Mutating a minibinder against an ArsR-type helix-turn-helix protein

A tryptophan on one of the target's helices is the most distinctive residue of this site, its broad indole ring set among leucines, alanines and an isoleucine. The target is an HTH arsR-type domain-containing protein from Micromonosporaceae, possibly one domain of it, and the binder was an 80-residue helical design. All structures and effects on binding were computed, and none was tested by experiment.

Target sequence: MAGQTFLEADSVAAAALLGAIASPVRWRLLAFLADGATRCVCELQPVAAVPTGLLSYHLRVLREAGLVRATRRGTRVYYTIVADLPEQLHRALPAPGYACADPSVDEAVTR

Starting binder: SEEARRAVLRKSVREMAKFLDEIAERPKLFAYILVRASGGSEALYPFVEELVDELVKKHPKAEEIAREVRKIIEERRAAA

Predicted complex (target, then binder):
């Protein structure tokens, strides 16, 4: 802390952060991204289980709260969690898109 | 203000308790976000601990969340 507090800004940021995850749809999206993998919208659609326009809205809320980052590669948009955890931060910039069809993602579930 | 942050934290935990089954699937993620939302202020750490303890009383599934919150807070206290 730099000696001068930003309490009002911190409180607004806290409200935005908590408000972004106070939705079952947004929580499911975020939880699905929690392993740090980059995922395409095609993988996020069944997790959210809402119409495409509403999915776009929820992803925007998560992105604006600083919880996910969007990367456009060609005609596809990919999302990854933007966590302050050192491990997840190191993974925030992997090669795009390969989690979509990778069977190894399913193996994390078998524990 | 600290009171405003307490109110935001309490209200948000109450709202998220409505779908706690899903939140409890990622206890580390929720704990991290909750401690971060406290603004890194050591003054709010006891309040965050109280919130998760209250959550556990009503929802035993939240026990791992409470453990993760305390772990993060311990690490930050040790670094201070």
């Amino acid at each position: 802390m730099a000696g001068q507090t930003f309490l009002e800004a911190d409180s607004v940021a806290a409200a935005a952060l908590l408000g972004a995850i106070a939705s079952p749809v947004r929580w499911r999206l975020l939880a699905f991204l929690a392993d740090g993998a980059t995922r395409c919208v095609c993988e996020l659609q069944p997790v959210a289980a809402v119409p495409t326009g509403l999915l776009s809205y929820h992803l925007r809320v998560l992105r604006e709260a600083g919880l996910v980052r969007a990367t456009r590669r060609g005609t596809r948009v990919y999302y990854t969690i933007v966590a302050d955890l050192p491990e997840q931060l190191h993974r925030a910039l992997p090669a795009p898109g390969y989690a979509c069809a990778d069977p190894s993602v399913d193996e994390a579930v078998t524990r | 203000s600290e009171e405003a942050r307490r109110a935001v934290l309490r209200k948000s935990v109450r709202e998220m308790a409505k779908f706690l089954d899903e939140i409890a699937e990622r206890p580390k993620l929720f704990a991290y976000i909750l401690v971060r939302a406290s603004g890194g202020s050591e003054a709010l750490y006891p309040f965050v601990e109280e919130l998760v303890d209250e959550l556990v009383k009503k929802h035993p599934k939240a026990e791992e969340i409470a453990r993760e919150v305390r772990k993060i807070i311990e690490e930050r206290r040790a670094a201070a």

In the starting model, binder helix 1 ran along the target from S11 to A22. Binder F19, I23, L29 and F30 gathered around the tryptophan, target W27, while helix 3 reached target L17, L18, I21 and the loop at D84. Each candidate was made from the current lead, initially this design, and compared with it. All mutations were in the binder.

Candidate 1. Here E22D/Y32F kept predicted binding about steady. The shorter D22 retained the backbone hydrogen bond to target W27 but lost the salt bridge to target R28. Without a hydroxyl, F32 gave up the hydrogen bond to the target D84 backbone, while still resting against D84 and L85 and adding P86. Neither lost polar contact seemed essential, although the new packing may have compensated. The starting design stayed the lead.

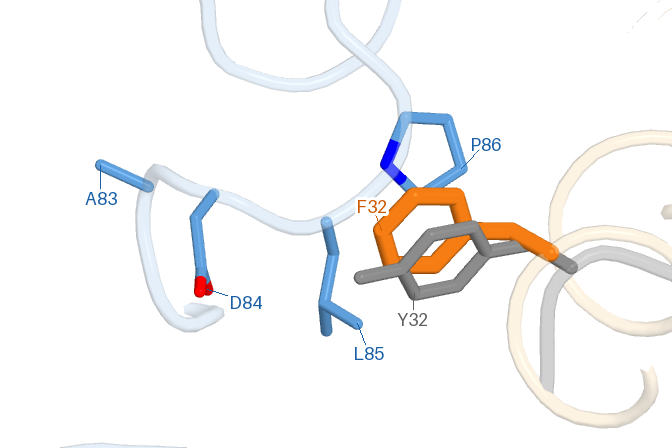
Y32F beside target D84, L85 and P86, with the old side chain in gray, the new one in orange and target residues in blue. These views use one predicted model apiece and draw its polar contacts as dashes; the description keeps to bonds found in a majority of the models.

Candidate 2. I23K/R26Q yielded a binder predicted to grip the target less firmly than the current lead. K23 still lay against target W27 and added a hydrogen bond to the I21 backbone, while Q26 lost arginine's hydrogen bond to the target A31 backbone. Binder F19 also slipped off target A22 and S23. A charge in this hydrophobic cluster may have been costly, but the two mutations could not be separated. Neither was kept.

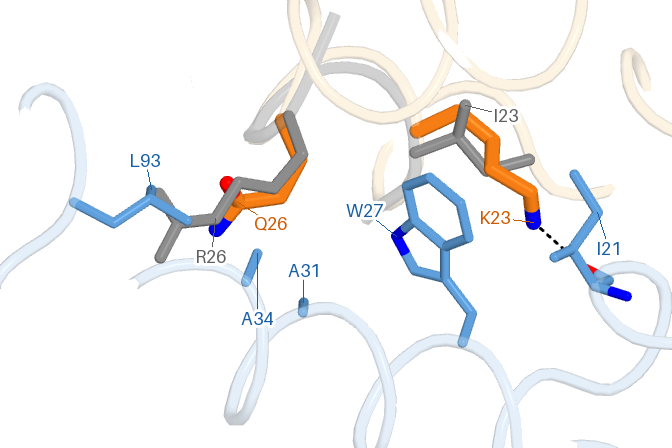
I23K and R26Q near target I21, W27, A31 and A34.

Candidate 3. I23V was expected to improve binding. Valine, one carbon smaller, packed against target W27 as isoleucine had. Elsewhere, binder S1 gained a backbone hydrogen bond to target S11 and binder V8 reached target L18, while the salt bridge from binder R36 to target D84 disappeared. The smaller branched side chain may have let the binder seat more comfortably, though the local contacts did not show why. This became the current lead.

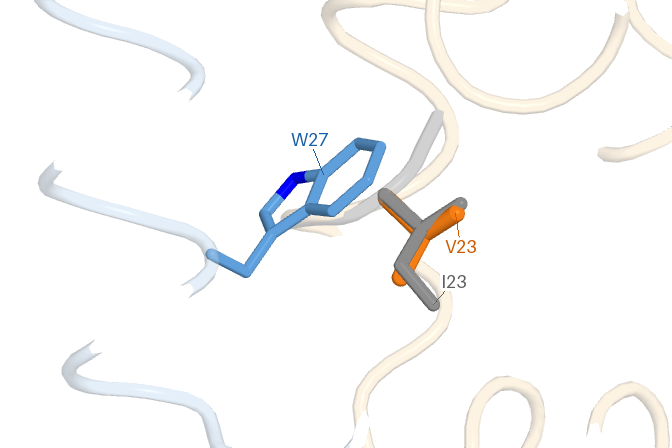
I23V next to target W27.

Candidate 4. In our computational screen, F19N was predicted to weaken binding. The phenyl ring had spanned target A22, S23, P24 and W27, whereas asparagine touched only P24. A small polar amide probably could not replace that broad nonpolar surface, and scattered gains elsewhere did not make up for it. The lead kept F19.

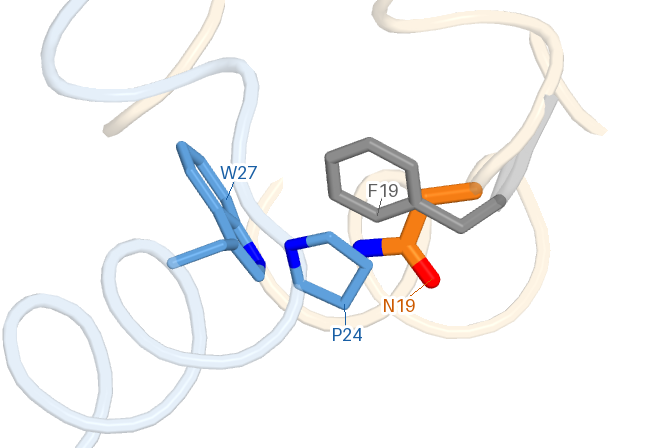
F19N near target P24 and W27, with the old binder laid onto the new pose.

Candidate 5. The thing to know about F19Q was that it greatly weakened the modeled interaction. Although longer than asparagine, glutamine also held on to target P24 alone, leaving A22, S23 and W27. Extra reach was apparently no substitute for a ring, though the contacts did not explain why this amide fared worse. It was discarded.

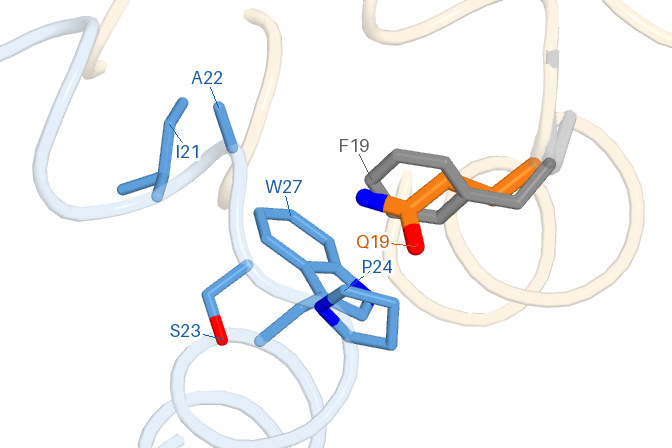
F19Q near target A22, S23, P24 and W27, with the old binder laid onto the new pose.

Candidate 6. Here M16Y lowered predicted binding. Methionine had fitted against target I21, A22 and W27. Tyrosine kept I21 and A22 and hydrogen-bonded to the target L18 backbone, but lost W27, and the binder shifted, giving up contacts near its N-terminus. The rigid ring probably suited this space less well than a flexible chain. M16 was retained.

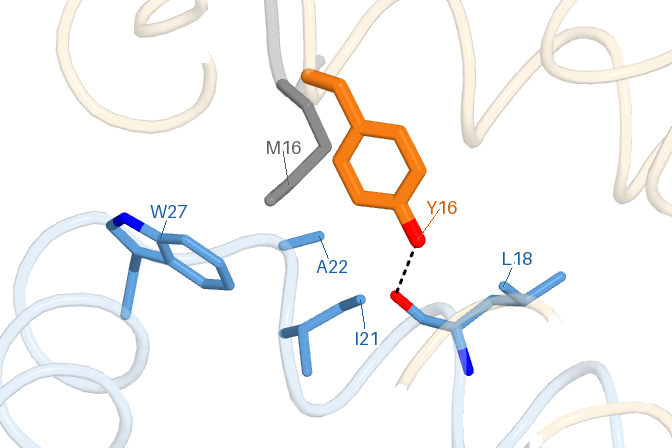
M16Y among target L18, I21, A22 and W27.

Candidate 7. V23Y/G39T yielded a binder with a far weaker predicted grip. Y23 still met target W27, and now also packed against target I21 and hydrogen-bonded to its backbone. However, binder M16 lost target W27 and binder F19 lost target A22, suggesting that the large ring crowded its neighbors. Position 39 made no lasting target contact either way, but replacing a loop glycine could have strained the binder. The pair was dropped.

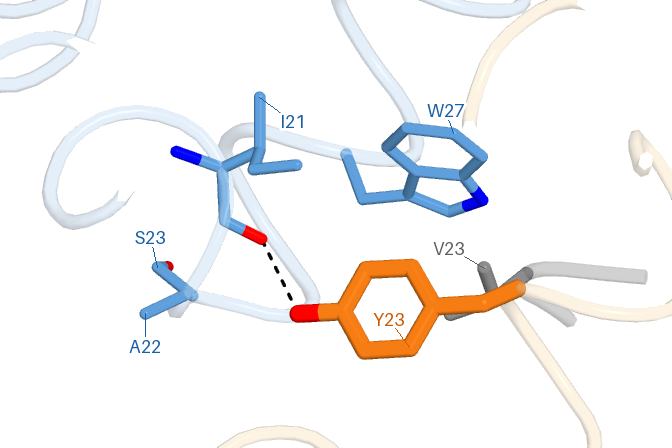
V23Y beside target I21, A22, S23 and W27.

Candidate 8. I33M/R36Y was expected to weaken binding sharply. Both original side chains had lain against target L17, and neither replacement did. M33 kept target I21 and L67 and picked up L30, while Y36 turned to target F6, L7, L85 and P86 as the pose shifted. Those new hydrophobic contacts apparently did not repay the loss of the original fit, and the lead was unchanged.

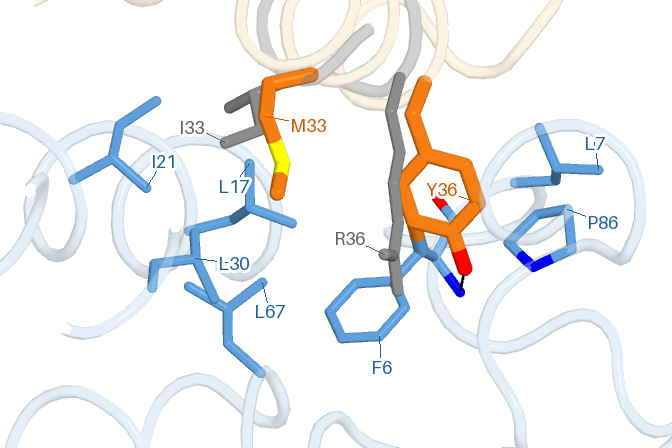
I33M and R36Y among target F6, L7, L17, I21, L30, L67 and P86.

Candidate 9. R5N/L34D was predicted to weaken binding severely, and the complex could no longer be modeled with confidence. In the lead, R5 had rested against target D10 and A14, while L34 only grazed target L18. Putting a charged aspartate in place of a helical leucine might have destabilized the binder itself, but with no reliable structure this remained conjecture. Both mutations were set aside.

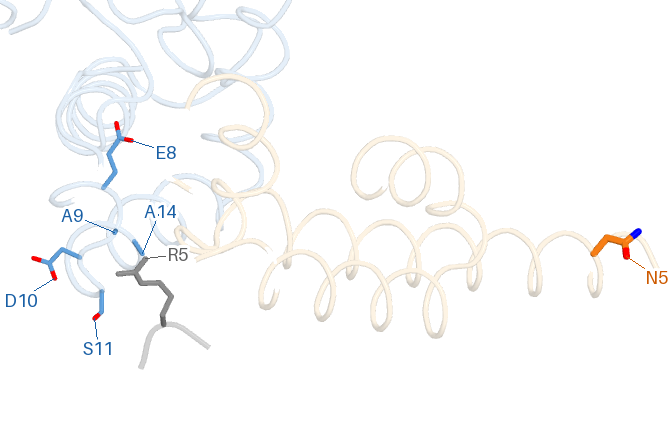
R5N near target D10, S11 and A14, with the variant laid onto the earlier design's pose.

Candidate 10. The thing to note about V23G/R26I was that it greatly weakened the predicted interaction. Glycine left no side chain to cover target W27, and isoleucine could not supply arginine's hydrogen bond to the target A31 backbone. The binder adopted a different pose, with neither position in stable contact. Glycine may also have loosened helix 2. The lead stood.

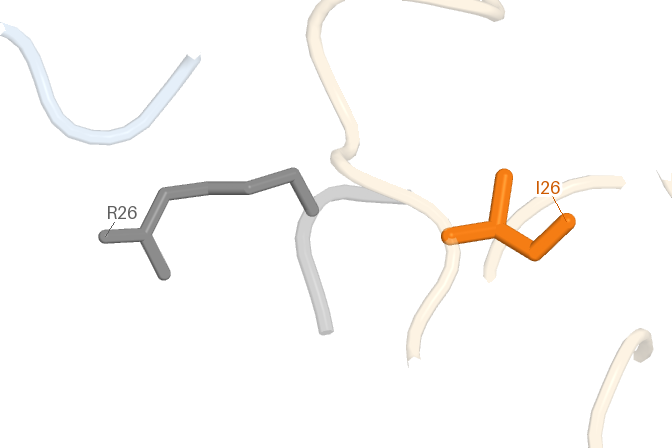
R26I with the old binder laid onto the new pose and no target residue close enough to draw.

Candidate 11. Here S12G/Y32R raised predicted binding. R32 traded tyrosine's packing on target D84 for a hydrogen bond to the target P86 backbone, and binder R36 regained its salt bridge to D84. G12 only brushed target L18, which binder V8 and L9 also left, while V8 gained target A14. A long, positive side chain plausibly suited this acidic loop, though helix 1 resettling could have helped too. Both mutations entered the current lead, joining I23V.

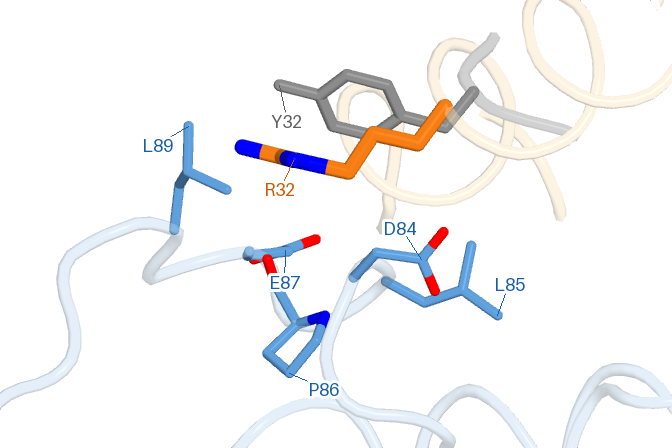
Y32R along the target loop at D84, L85, P86 and E87.

Candidate 12. S1D/E22R yielded a binder modeled to hold the target less firmly, in a different pose. D1 lost serine's faint contact with target E8 and S11. R22 abandoned the backbone hydrogen bond to target W27, instead bonding to the backbones of target A31 and F32 and pairing with target D35. It also came near target R39, where like charges may have repelled. Neither mutation was carried forward.

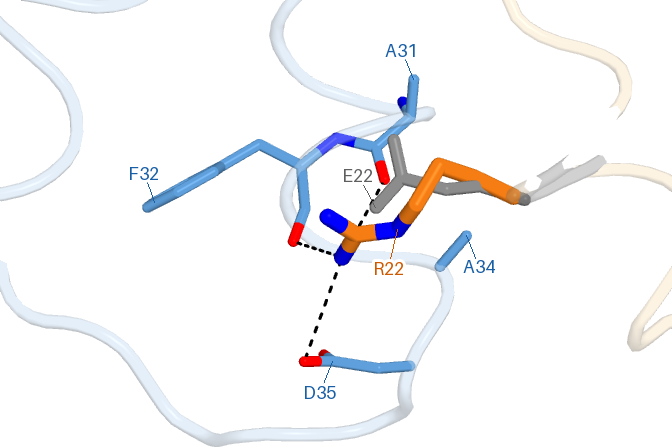
E22R near target A31, F32, A34 and D35, with the old binder laid onto the new pose.

Candidate 13. F19A was expected to weaken binding greatly. Alanine kept none of the ring's packing on target A22, S23, P24 and W27. Farther away, binder R26 stopped packing on target A31 and binder I33 on target L17. Since alanine is nonpolar, the loss suggested that this position needed size as well as hydrophobicity. F19 stayed.

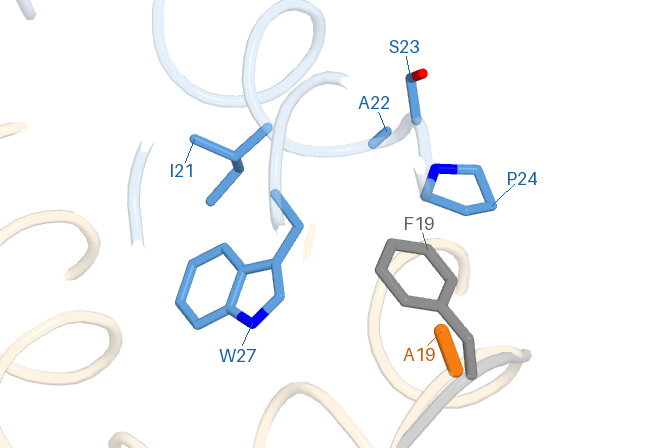
F19A opposite target A22, S23, P24 and W27.

Candidate 14. In the screen, R32I/I33T was predicted to weaken binding. I32 packed against target L85 and P86 but could not hydrogen-bond to the P86 backbone. The smaller, more polar T33 kept target L17 and I21 but lost L67. Either loss could have accounted for the result, and the lead kept both original residues.

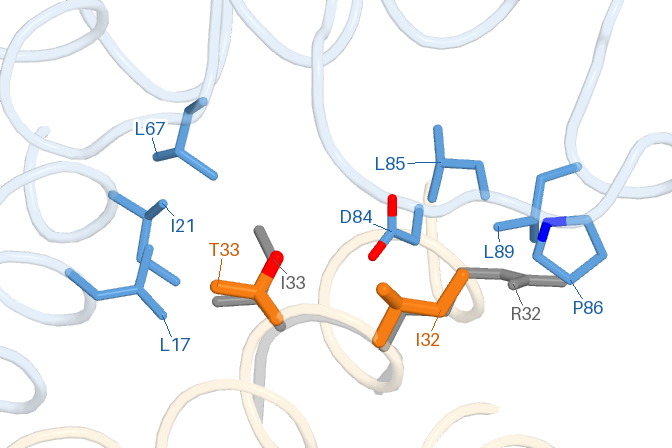
R32I and I33T near target L17, I21, L67, L85 and P86.

Candidate 15. The thing to know about F19Y was that it weakened the computed interaction. Tyrosine preserved the ring's packing on target A22, S23, P24 and W27 and added hydrogen bonds to the I21 and S23 backbones, while binder M16 lost target A22. Burying the hydroxyl may have cost more than those bonds returned, or nudged the neighboring methionine aside. Phenylalanine was retained.

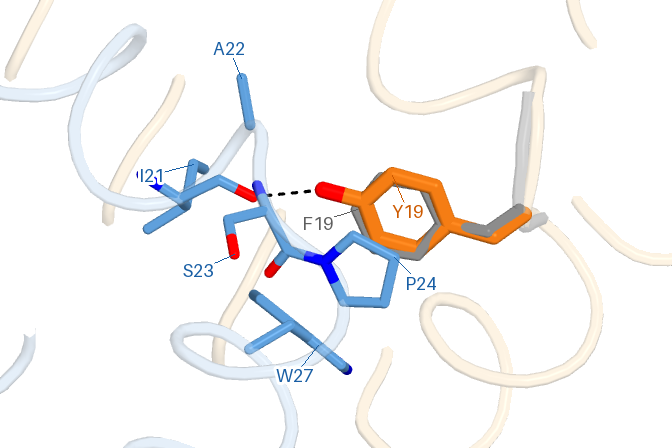
F19Y against target I21, A22, S23, P24 and W27.

Candidate 16. Here E15L/R26Y left predicted binding about level. L15 packed on target A22, which glutamate had scarcely reached. Y26 stayed against target A31 but lost the hydrogen bond to its backbone and the contact with A34. The gain and losses may have canceled, or each may have mattered little. The lead did not change.

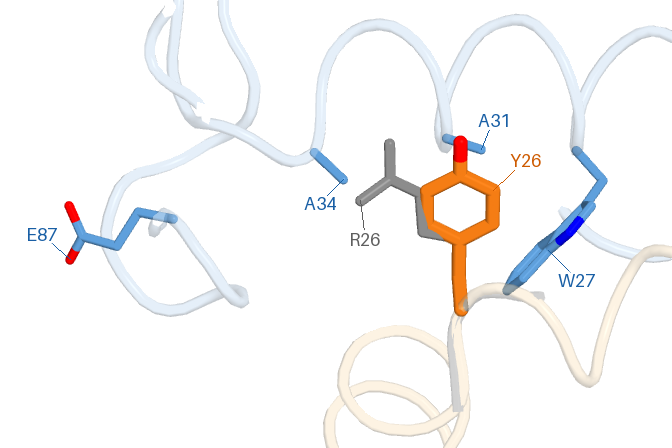
R26Y near target W27, A31 and A34.

Candidate 17. V8I yielded a binder predicted to grip about as firmly as the current lead. Isoleucine kept valine's contacts with target A14 and A15 and extended to S11. These small target side chains probably offered too shallow a surface to reward an extra carbon. V8 remained.

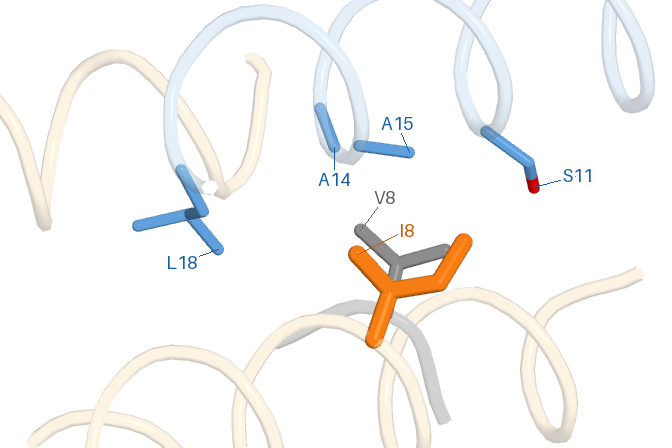
V8I beside target S11, A14, A15 and L18.

Candidate 18. V8T was expected to leave binding much as it was. Threonine, shaped like valine but bearing a hydroxyl, kept target A15 and lost A14. Together with the isoleucine result, this suggested a forgiving position at the edge of the interface. The mutation was not adopted.

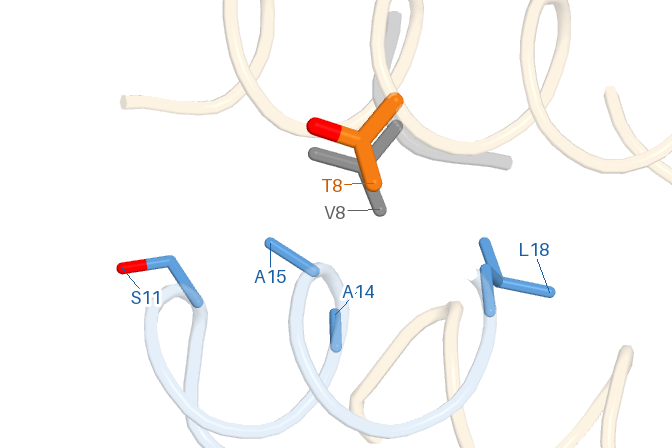
V8T beside target S11, A14, A15 and L18.

Candidate 19. In our screen, S1I/F30W was predicted to weaken binding. I1 gained packing on target L7. However, where F30 had touched both target I21 and W27, the binder's new tryptophan met only W27, and binder M16 lost target A22. The larger ring may have disturbed the hydrophobic cluster, although its effect was not isolated. The pair was not kept.

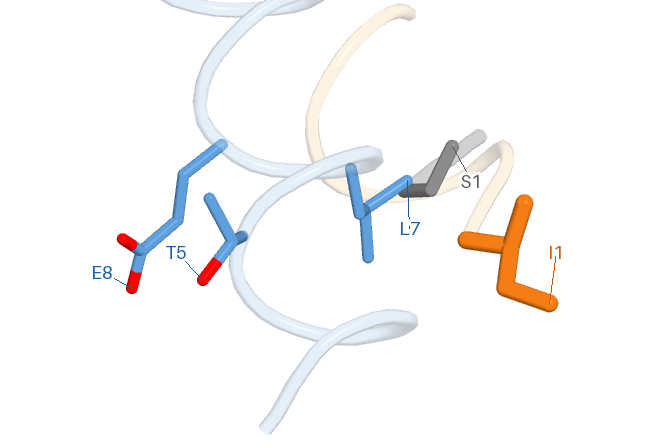
S1I near target T5, L7 and E8.

The best design overall was candidate 11, carrying S12G/I23V/Y32R. Its predicted binding was far better than that of the starting design, and its interface was modeled with confidence.

Final binder: SEEARRAVLRKGVREMAKFLDEVAERPKLFARILVRASGGSEALYPFVEELVDELVKKHPKAEEIAREVRKIIEERRAAA

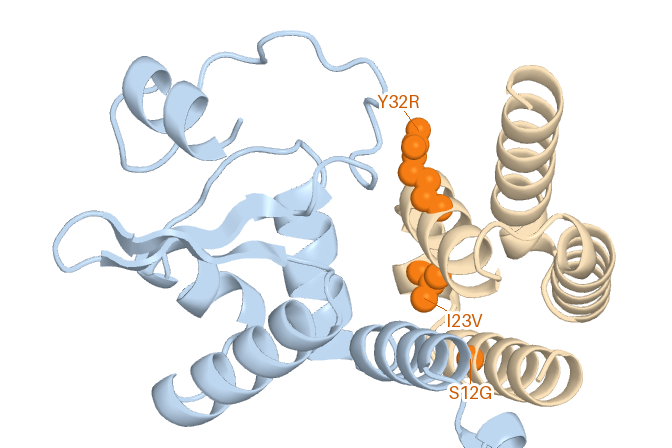
The whole final complex, with the target in pale blue, the binder in pale orange and side chains that differ from the start as orange spheres.

The predictions favored a closely fitted hydrophobic cluster over target I21, A22, P24 and W27. The clearest preference was for phenylalanine at binder position 19, where alanine, both amides and even tyrosine fared worse. Single mutations also favored flexible methionine over tyrosine at 16, and compact valine over isoleucine at 23. Binder L29, never varied, and F30 completed the cover on target W27, while binder I33 reached target L17, I21 and L67. The preferences for F30 and I33 rested only on paired mutations.

Around the rim, the favored design placed binder R32 and R36 against the target's acidic D84 to E87 loop, R26 at the target A31 backbone and R5 at target D10. The benefit of R32 was never separated from that of G12. Position 8 accepted valine, isoleucine or threonine, and aspartate at 22 and tyrosine at 26 were each tolerated within a pair.

The models argued against shrinking or adding polarity to position 19 and against crowding the cluster with larger rings. Pairs containing lysine, tyrosine or glycine at 23, arginine at 22 or aspartate at 34 were also disfavored. New hydrogen bonds repeatedly failed to improve predicted binding when the packing around target A22 and W27 was disturbed.